Binder edits against a PB1 domain-containing protein

Target sequence: MPTQLVQDNHANDVRVKTVYSGDVMITYIKHNITLEEFTQEMIAICRFLPDQVFTMKWVDEEGDPCTISTQLELDEALRLYELNRDSELTVHGKCYYY

Starting binder sequence: SLYRYMAAMAEGARLKAALRRFVRENLGLRMRRPRVAAEDDLAAVTFYVRSKDGDRVIDAVHREFGDKYKVVFQEKPGGLAEVRVVRKPQ

Predicted structure:
């Protein structure tokens, strides 16, 4: 009979490197994160205002920016992260002012 | 709300003590300049370690505290790493 269950559900979380406005930040997300959750994470990390329009892009194996604007695009970024056994997912934010 | 702010600061104080103990006991490191705040009425603790220790710290803290808290790591000038540990919204 086990006397202690050690739960480390965070060991396989995705390490995200977010680059915005000259800052580089490291955070962790779940592999099954929704676009809505991911967007809220980015707003919190980058301190976007509620009315700011912004875009997010990740950087693929060849160094090319790929947009993250739909759940399918986010899922694809995470699928490739896992497939390539990447140590971190690099995301760039860009804010548009109106 | 004053009530939510005071609850966040109290939770933050407990979190700071828990982080200090955890980091010392599991990593042999000292938290530098720890600070408690309430970010949108959610507990937050900020502290610094040397940049060379940053990866160990954020991995360990995320593993131990990641159920309730987000960990945000940022490189800073002078060979320091800023670690923020922030209560997740309900």

All structures and binding effects here are computational predictions, not experimental measurements.

1. With binder histidine 62 to leucine and arginine 84 to glutamate, does the candidate retain, exceed or fall short of the binding of the starting design, our baseline? It is predicted to fall far short. In the baseline, His62 sits in the binder's second helix, rests against target His10, Asp13 and Tyr28, and hydrogen-bonds to Asp13. Binder Arg84, in the fourth strand, lies near the like charge of target Arg47. Glutamate might seem a better neighbor there, but the candidate has no reliable placement on the target, and this pairing cannot separate the edits. Neither is kept.

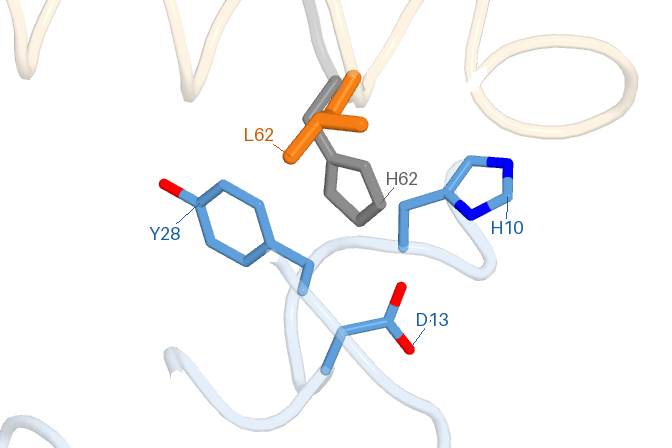
Histidine 62 to leucine is overlaid on the baseline pose, with the old side chain gray, the new one orange, and target His10, Asp13 and Tyr28 blue. Here and below, any dashes link polar atoms that lie close in one sampled model; the description keeps to bonds found in a majority of the models.

2. Is the candidate with histidine 62 to glutamine predicted to bind more strongly? No, it appears to bind more weakly, and the baseline stands. Its position on the target is uncertain. Glutamine can form hydrogen bonds, but probably cannot reproduce the way the histidine ring fits against target His10 and Tyr28 while reaching Asp13.

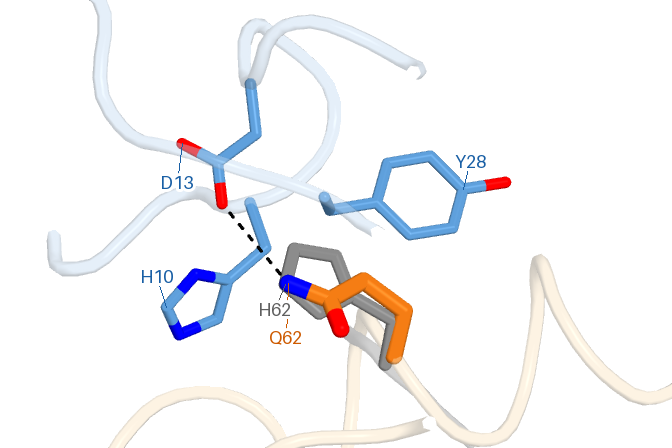
Histidine 62 to glutamine is shown with target His10, Asp13 and Tyr28.

3. Weaker or stronger: the binder with arginine 63 to proline and valine 71 to tryptophan? Much weaker, by prediction, so both edits are dropped. Binder Arg63, in the second helix, leans on target Ala11, while binder Val71, in the third strand, only grazes target Ile26 and Thr27. No dependable complex emerges after the edits. Proline may distort the helix, and tryptophan may be too bulky, but neither is tested alone.

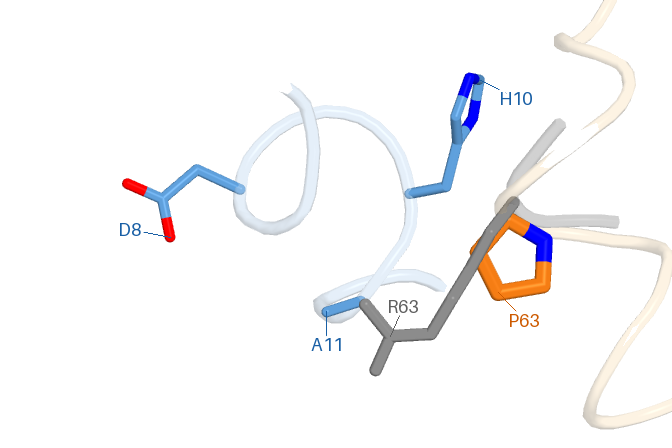
Arginine 63 to proline is shown with target Asp8, His10 and Ala11.

4. True or false: the candidate with histidine 62 to valine and glycine 66 to leucine would outperform the baseline? False, it is expected to underperform badly and is set aside. Valine lacks the ring and the polar atoms that histidine offers target Asp13. Binder Gly66, on the same helix, just brushes target His10, so leucine could crowd that spot. Without a trustworthy placement, both explanations remain inferences.

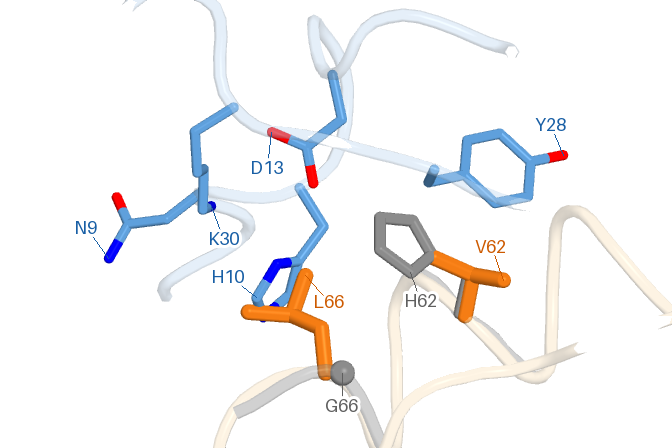
Histidine 62 to valine and glycine 66 to leucine are overlaid on the baseline pose with target Asn9, His10, Asp13, Tyr28 and Lys30.

5. True or false: relative to the baseline, histidine 62 to leucine alone would favor binding? False; it is predicted to disfavor binding heavily, and it is not kept. The binder again finds no clear seat, so this edit is enough to produce the kind of loss seen in candidate 1. Leucine offers hydrophobic bulk, which apparently cannot replace a flat ring that hydrogen-bonds to target Asp13.

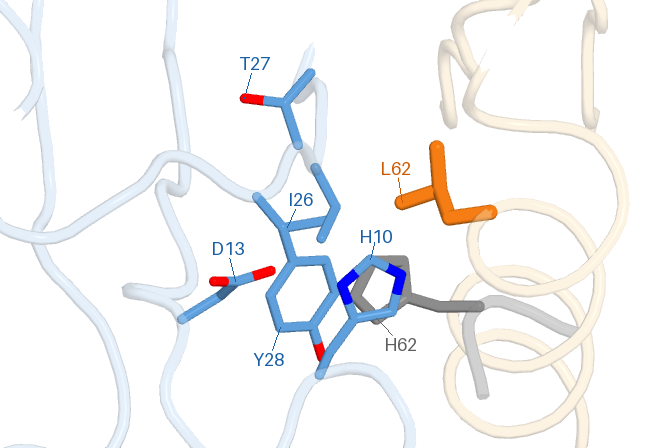
Histidine 62 to leucine is shown with target His10, Asp13, Ile26, Thr27 and Tyr28.

6. Does the candidate with histidine 62 to serine retain, exceed or fall short of baseline binding? It falls far short in the prediction, leaving the baseline unchanged. The bound arrangement is unresolved. Serine is polar, but probably too short to reach target Asp13 or fill the space beside His10 and Tyr28.

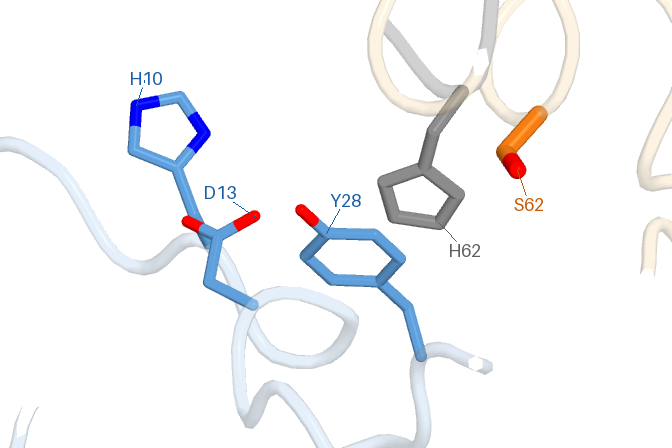
Histidine 62 to serine is shown with target His10, Asp13 and Tyr28.

7. Is the candidate with isoleucine 58 to leucine and arginine 63 to tyrosine predicted to bind more strongly? No, it appears comparable, and neither edit is adopted. In the binder's second helix, Leu58 covers target Ile26 and Tyr28 as isoleucine does. Binder Tyr63 keeps the contact with target Ala11 and adds a backbone hydrogen bond to His10. The largely preserved packing may explain the tie.

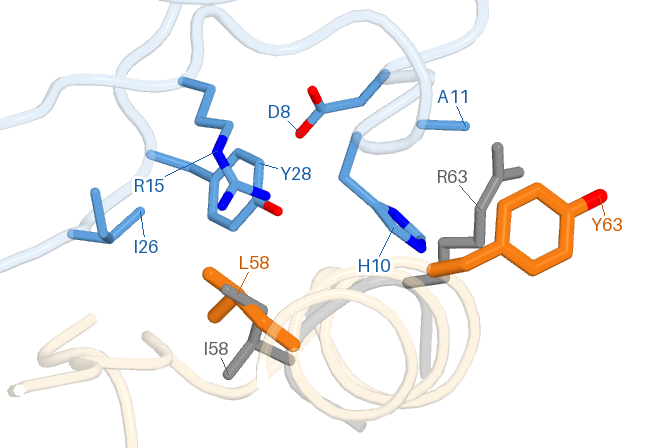
Arginine 63 to tyrosine and isoleucine 58 to leucine are shown with target Asp8, His10, Ala11, Arg15, Ile26 and Tyr28.

8. Weaker or stronger: the binder with aspartate 40 to arginine and phenylalanine 73 to leucine? Stronger, as computed, and this becomes the baseline. Binder position 40, in a loop, has no lasting target contact in either form. In the third strand, Leu73 preserves phenylalanine's packing and backbone hydrogen bond with target Ile26. Nearby, binder Glu75 gains packing and backbone pairing with target Val24. A backbone hydrogen bond to target His10 passes from binder Asp67 to Arg63, while some packing against target Ala11 and Glu41 is lost. Longer strand pairing may underlie the gain, though neither edit can take the credit alone.

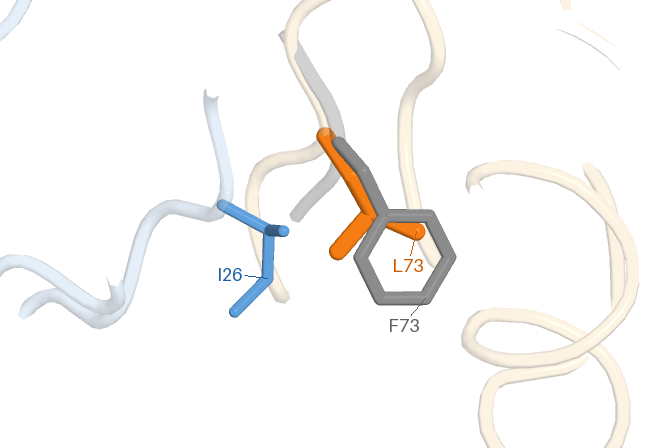
Phenylalanine 73 to leucine is shown with target Ile26.

9. True or false: the candidate with aspartate 67 to tyrosine and leucine 73 to arginine would outperform the baseline? False, it is predicted to underperform, and both edits are discarded. Binder Tyr67 removes a negative charge from the second helix near target Asp8, but only skims His10. Binder Arg73 keeps the backbone bond and packing with target Ile26, yet brings a positive charge close to target Arg15. That repulsion plausibly outweighs any relief at position 67.

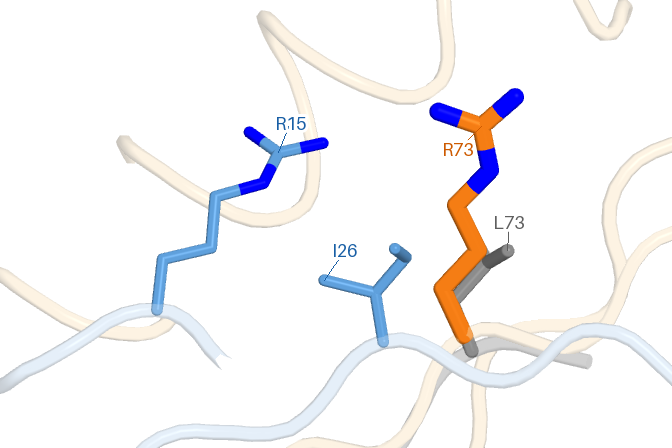
Leucine 73 to arginine is shown with target Arg15 and Ile26.

10. True or false: histidine 62 to phenylalanine with leucine 73 to isoleucine would favor binding? False; modelled binding drops sharply, so the baseline holds. The candidate cannot be placed with confidence. Phenylalanine supplies a ring but cannot make histidine's hydrogen bonds to target Asp13 and the His10 backbone. Isoleucine's different branching beside target Ile26 may also contribute.

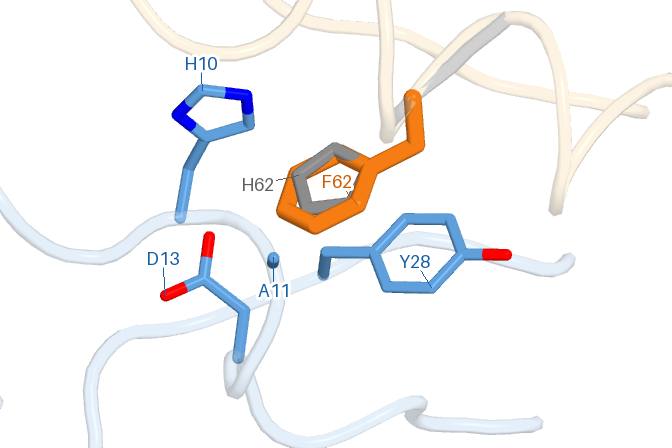
Histidine 62 to phenylalanine is overlaid on the baseline pose with target His10, Ala11, Asp13 and Tyr28.

11. Does the candidate with histidine 62 to isoleucine retain, exceed or fall short of baseline binding? It is predicted to fall far short and is dropped. As with the other replacements here, no convincing complex forms. The pattern suggests that the site around target His10, Asp13 and Tyr28 needs histidine's shape and hydrogen bonding together.

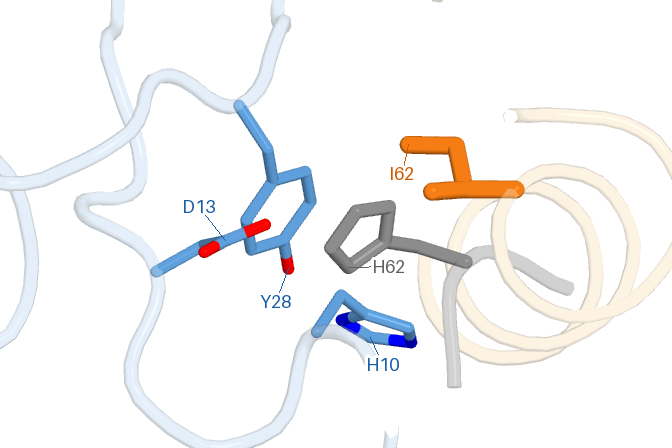
Histidine 62 to isoleucine is shown with target His10, Asp13 and Tyr28.

12. Is the candidate with isoleucine 58 to leucine and valine 72 to isoleucine predicted to bind more strongly? Yes, it appears to bind much more strongly, and both edits enter the baseline. In the binder's third strand, Val72 meets only target Thr27, whereas the larger Ile72 also reaches hydrophobic Met25 and Ile45. Binder Leu58 stays against target Ile26 and Tyr28. Elsewhere, binder Glu39 gains a salt bridge to target Arg47, binder Arg40 bonds to the backbone of target Phe48, and contacts around target His10 and Asp13 rearrange. Since Leu58 also appears in the tie of candidate 7, Ile72 is the likelier cause, although it is not isolated.

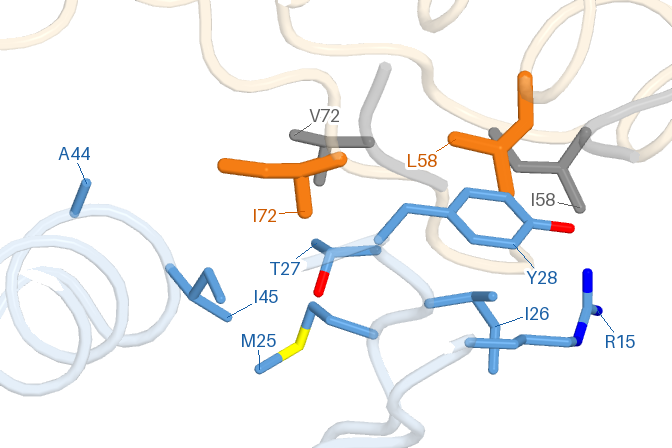
Valine 72 to isoleucine and isoleucine 58 to leucine are shown with target Arg15, Met25, Ile26, Thr27, Tyr28, Ala44 and Ile45.

13. Weaker or stronger: the binder with isoleucine 72 to aspartate? Much weaker in the prediction, so Ile72 stays. Aspartate still touches target Thr27 but loses Met25 and Ile45, and a charge is probably costly beside this hydrophobic patch. The salt bridge from binder Glu39 to target Arg47 also disappears, and new backbone hydrogen bonds elsewhere apparently do not compensate.

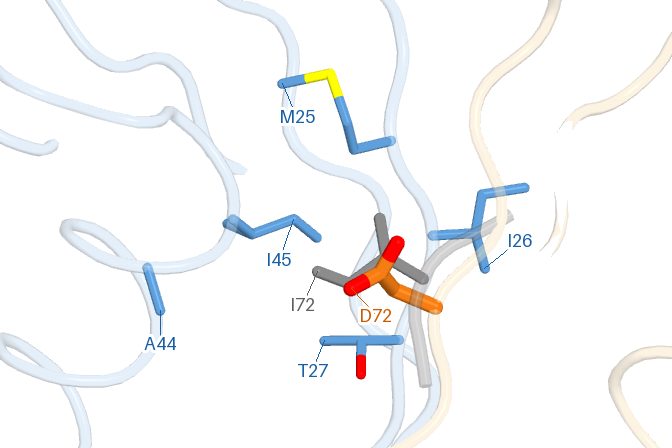
Isoleucine 72 to aspartate is shown with target Met25, Ile26, Thr27, Ala44 and Ile45.

14. True or false: the candidate with lysine 70 to leucine would outperform the baseline? True, it is expected to bind better, and it becomes the baseline. Binder Lys70, in the third strand, forms a salt bridge with target Glu41 and a hydrogen bond to the Tyr28 backbone. Leucine gives these up, keeps the packing against target Thr27 and Glu41, and adds Ile45. Extending the hydrophobic contact beside binder Ile72 seems to be worth more than those polar links.

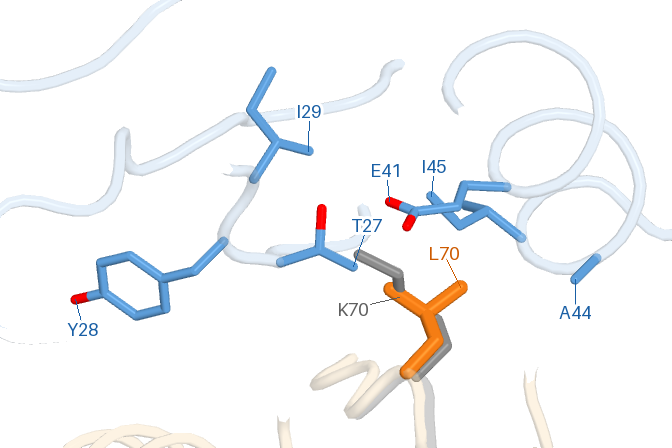
Lysine 70 to leucine is shown with target Thr27, Tyr28, Ile29, Glu41, Ala44 and Ile45.

15. True or false: arginine 35 to glutamate with glutamine 74 to serine would favor binding? False; predicted binding is about the same, and neither edit is carried forward. Binder position 35, in the first strand, makes no consistent target contact either way. In the third strand, Gln74 hydrogen-bonds to target Asp23 and lies against Asp23 and Met25, while serine scarcely reaches Val24 and Met25. The glutamine contacts therefore seem to contribute little.

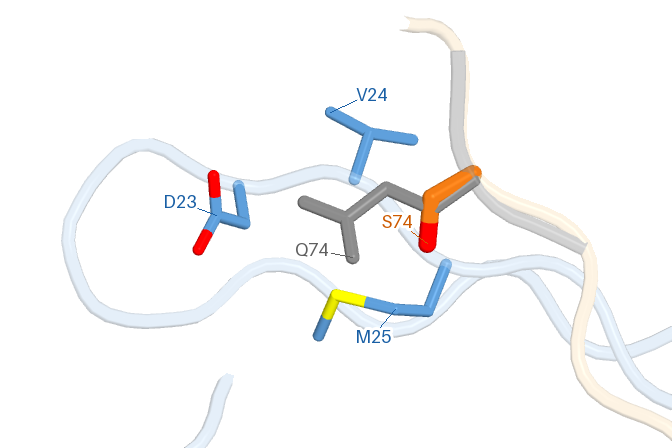
Glutamine 74 to serine is shown with target Asp23, Val24 and Met25.

16. Does the candidate with arginine 84 to serine retain, exceed or fall short of baseline binding? It is predicted roughly to retain it, and the baseline keeps Arg84. That arginine hydrogen-bonds to the backbone of target Ala44 and Ile45, but also presses against positively charged Arg47. Serine makes no persistent target contact, so the lost bonds and the relieved repulsion may cancel.

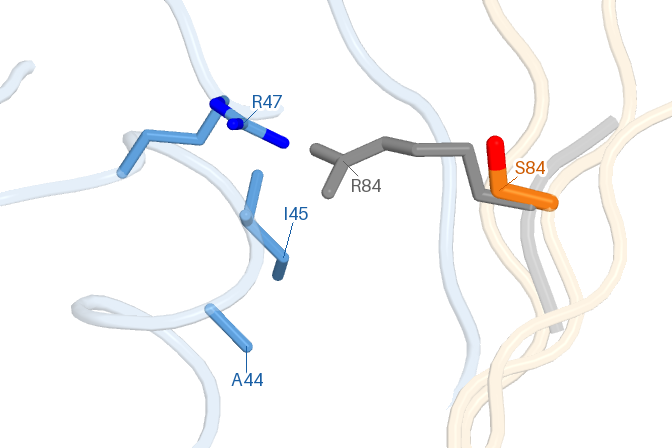
Arginine 84 to serine is shown with target Ala44, Ile45 and Arg47.

17. Is the candidate with leucine 58 to phenylalanine and valine 71 to arginine predicted to bind more strongly? No, it appears to bind more weakly and is not adopted. Binder Phe58 keeps target Ile26 and Tyr28 and adds Thr27, while Arg71, like valine, hardly meets the target. Binder His62 loses its hydrogen bond to target His10, and binder Arg63 its salt bridge to target Asp8, although binder Asp67 gains one to target Lys30. The larger ring may nudge the helix, but these mixed changes do not settle the cause.

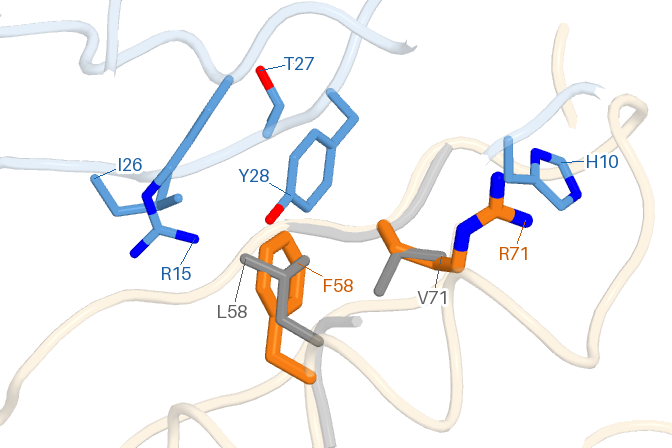
Leucine 58 to phenylalanine and valine 71 to arginine are shown with target His10, Arg15, Ile26, Thr27 and Tyr28.

The best design overall is candidate 14, which carries Arg40, Leu58, Leu70, Ile72 and Leu73 and is predicted to bind far better than the start.

Its sequence: SLYRYMAAMAEGARLKAALRRFVRENLGLRMRRPRVAAERDLAAVTFYVRSKDGDRVLDAVHREFGDKYLVILQEKPGGLAEVRVVRKPQ

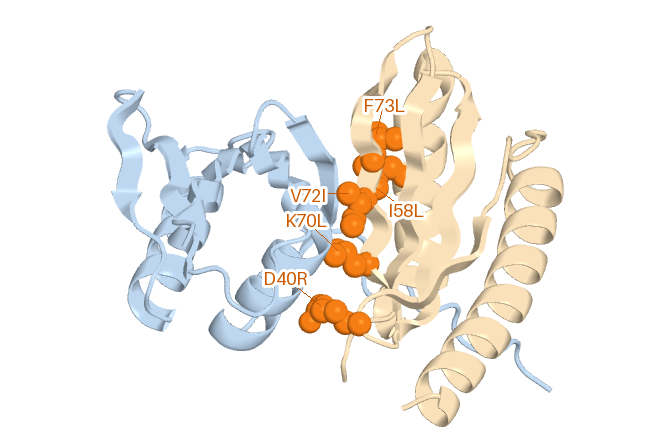
The whole final complex is shown with the target pale blue, the binder pale orange, and side chains that differ from the start as orange spheres.

The predictions favor a binder that grips this target with its second helix and third strand. On the helix, they favor histidine at 62, against target His10 and Tyr28 and hydrogen-bonded to Asp13; every candidate that replaces it fares worse. Binder position 58 suits leucine or isoleucine over target Ile26 and Tyr28. Binder Asp55 forms a salt bridge with target Arg15, though no edit tests its value.

On the strand, the predictions favor leucine at 70 and isoleucine at 72, together covering target Met25, Thr27 and Ile45, and a nonpolar residue such as leucine at 73, whose backbone pairs with target Ile26. Binder positions 74 and 84 appear more tolerant. The clearest things to avoid are replacing His62 and putting aspartate at 72. Proline at 63, arginine at 73 and phenylalanine at 58 also look unfavorable, though each is seen only alongside another edit.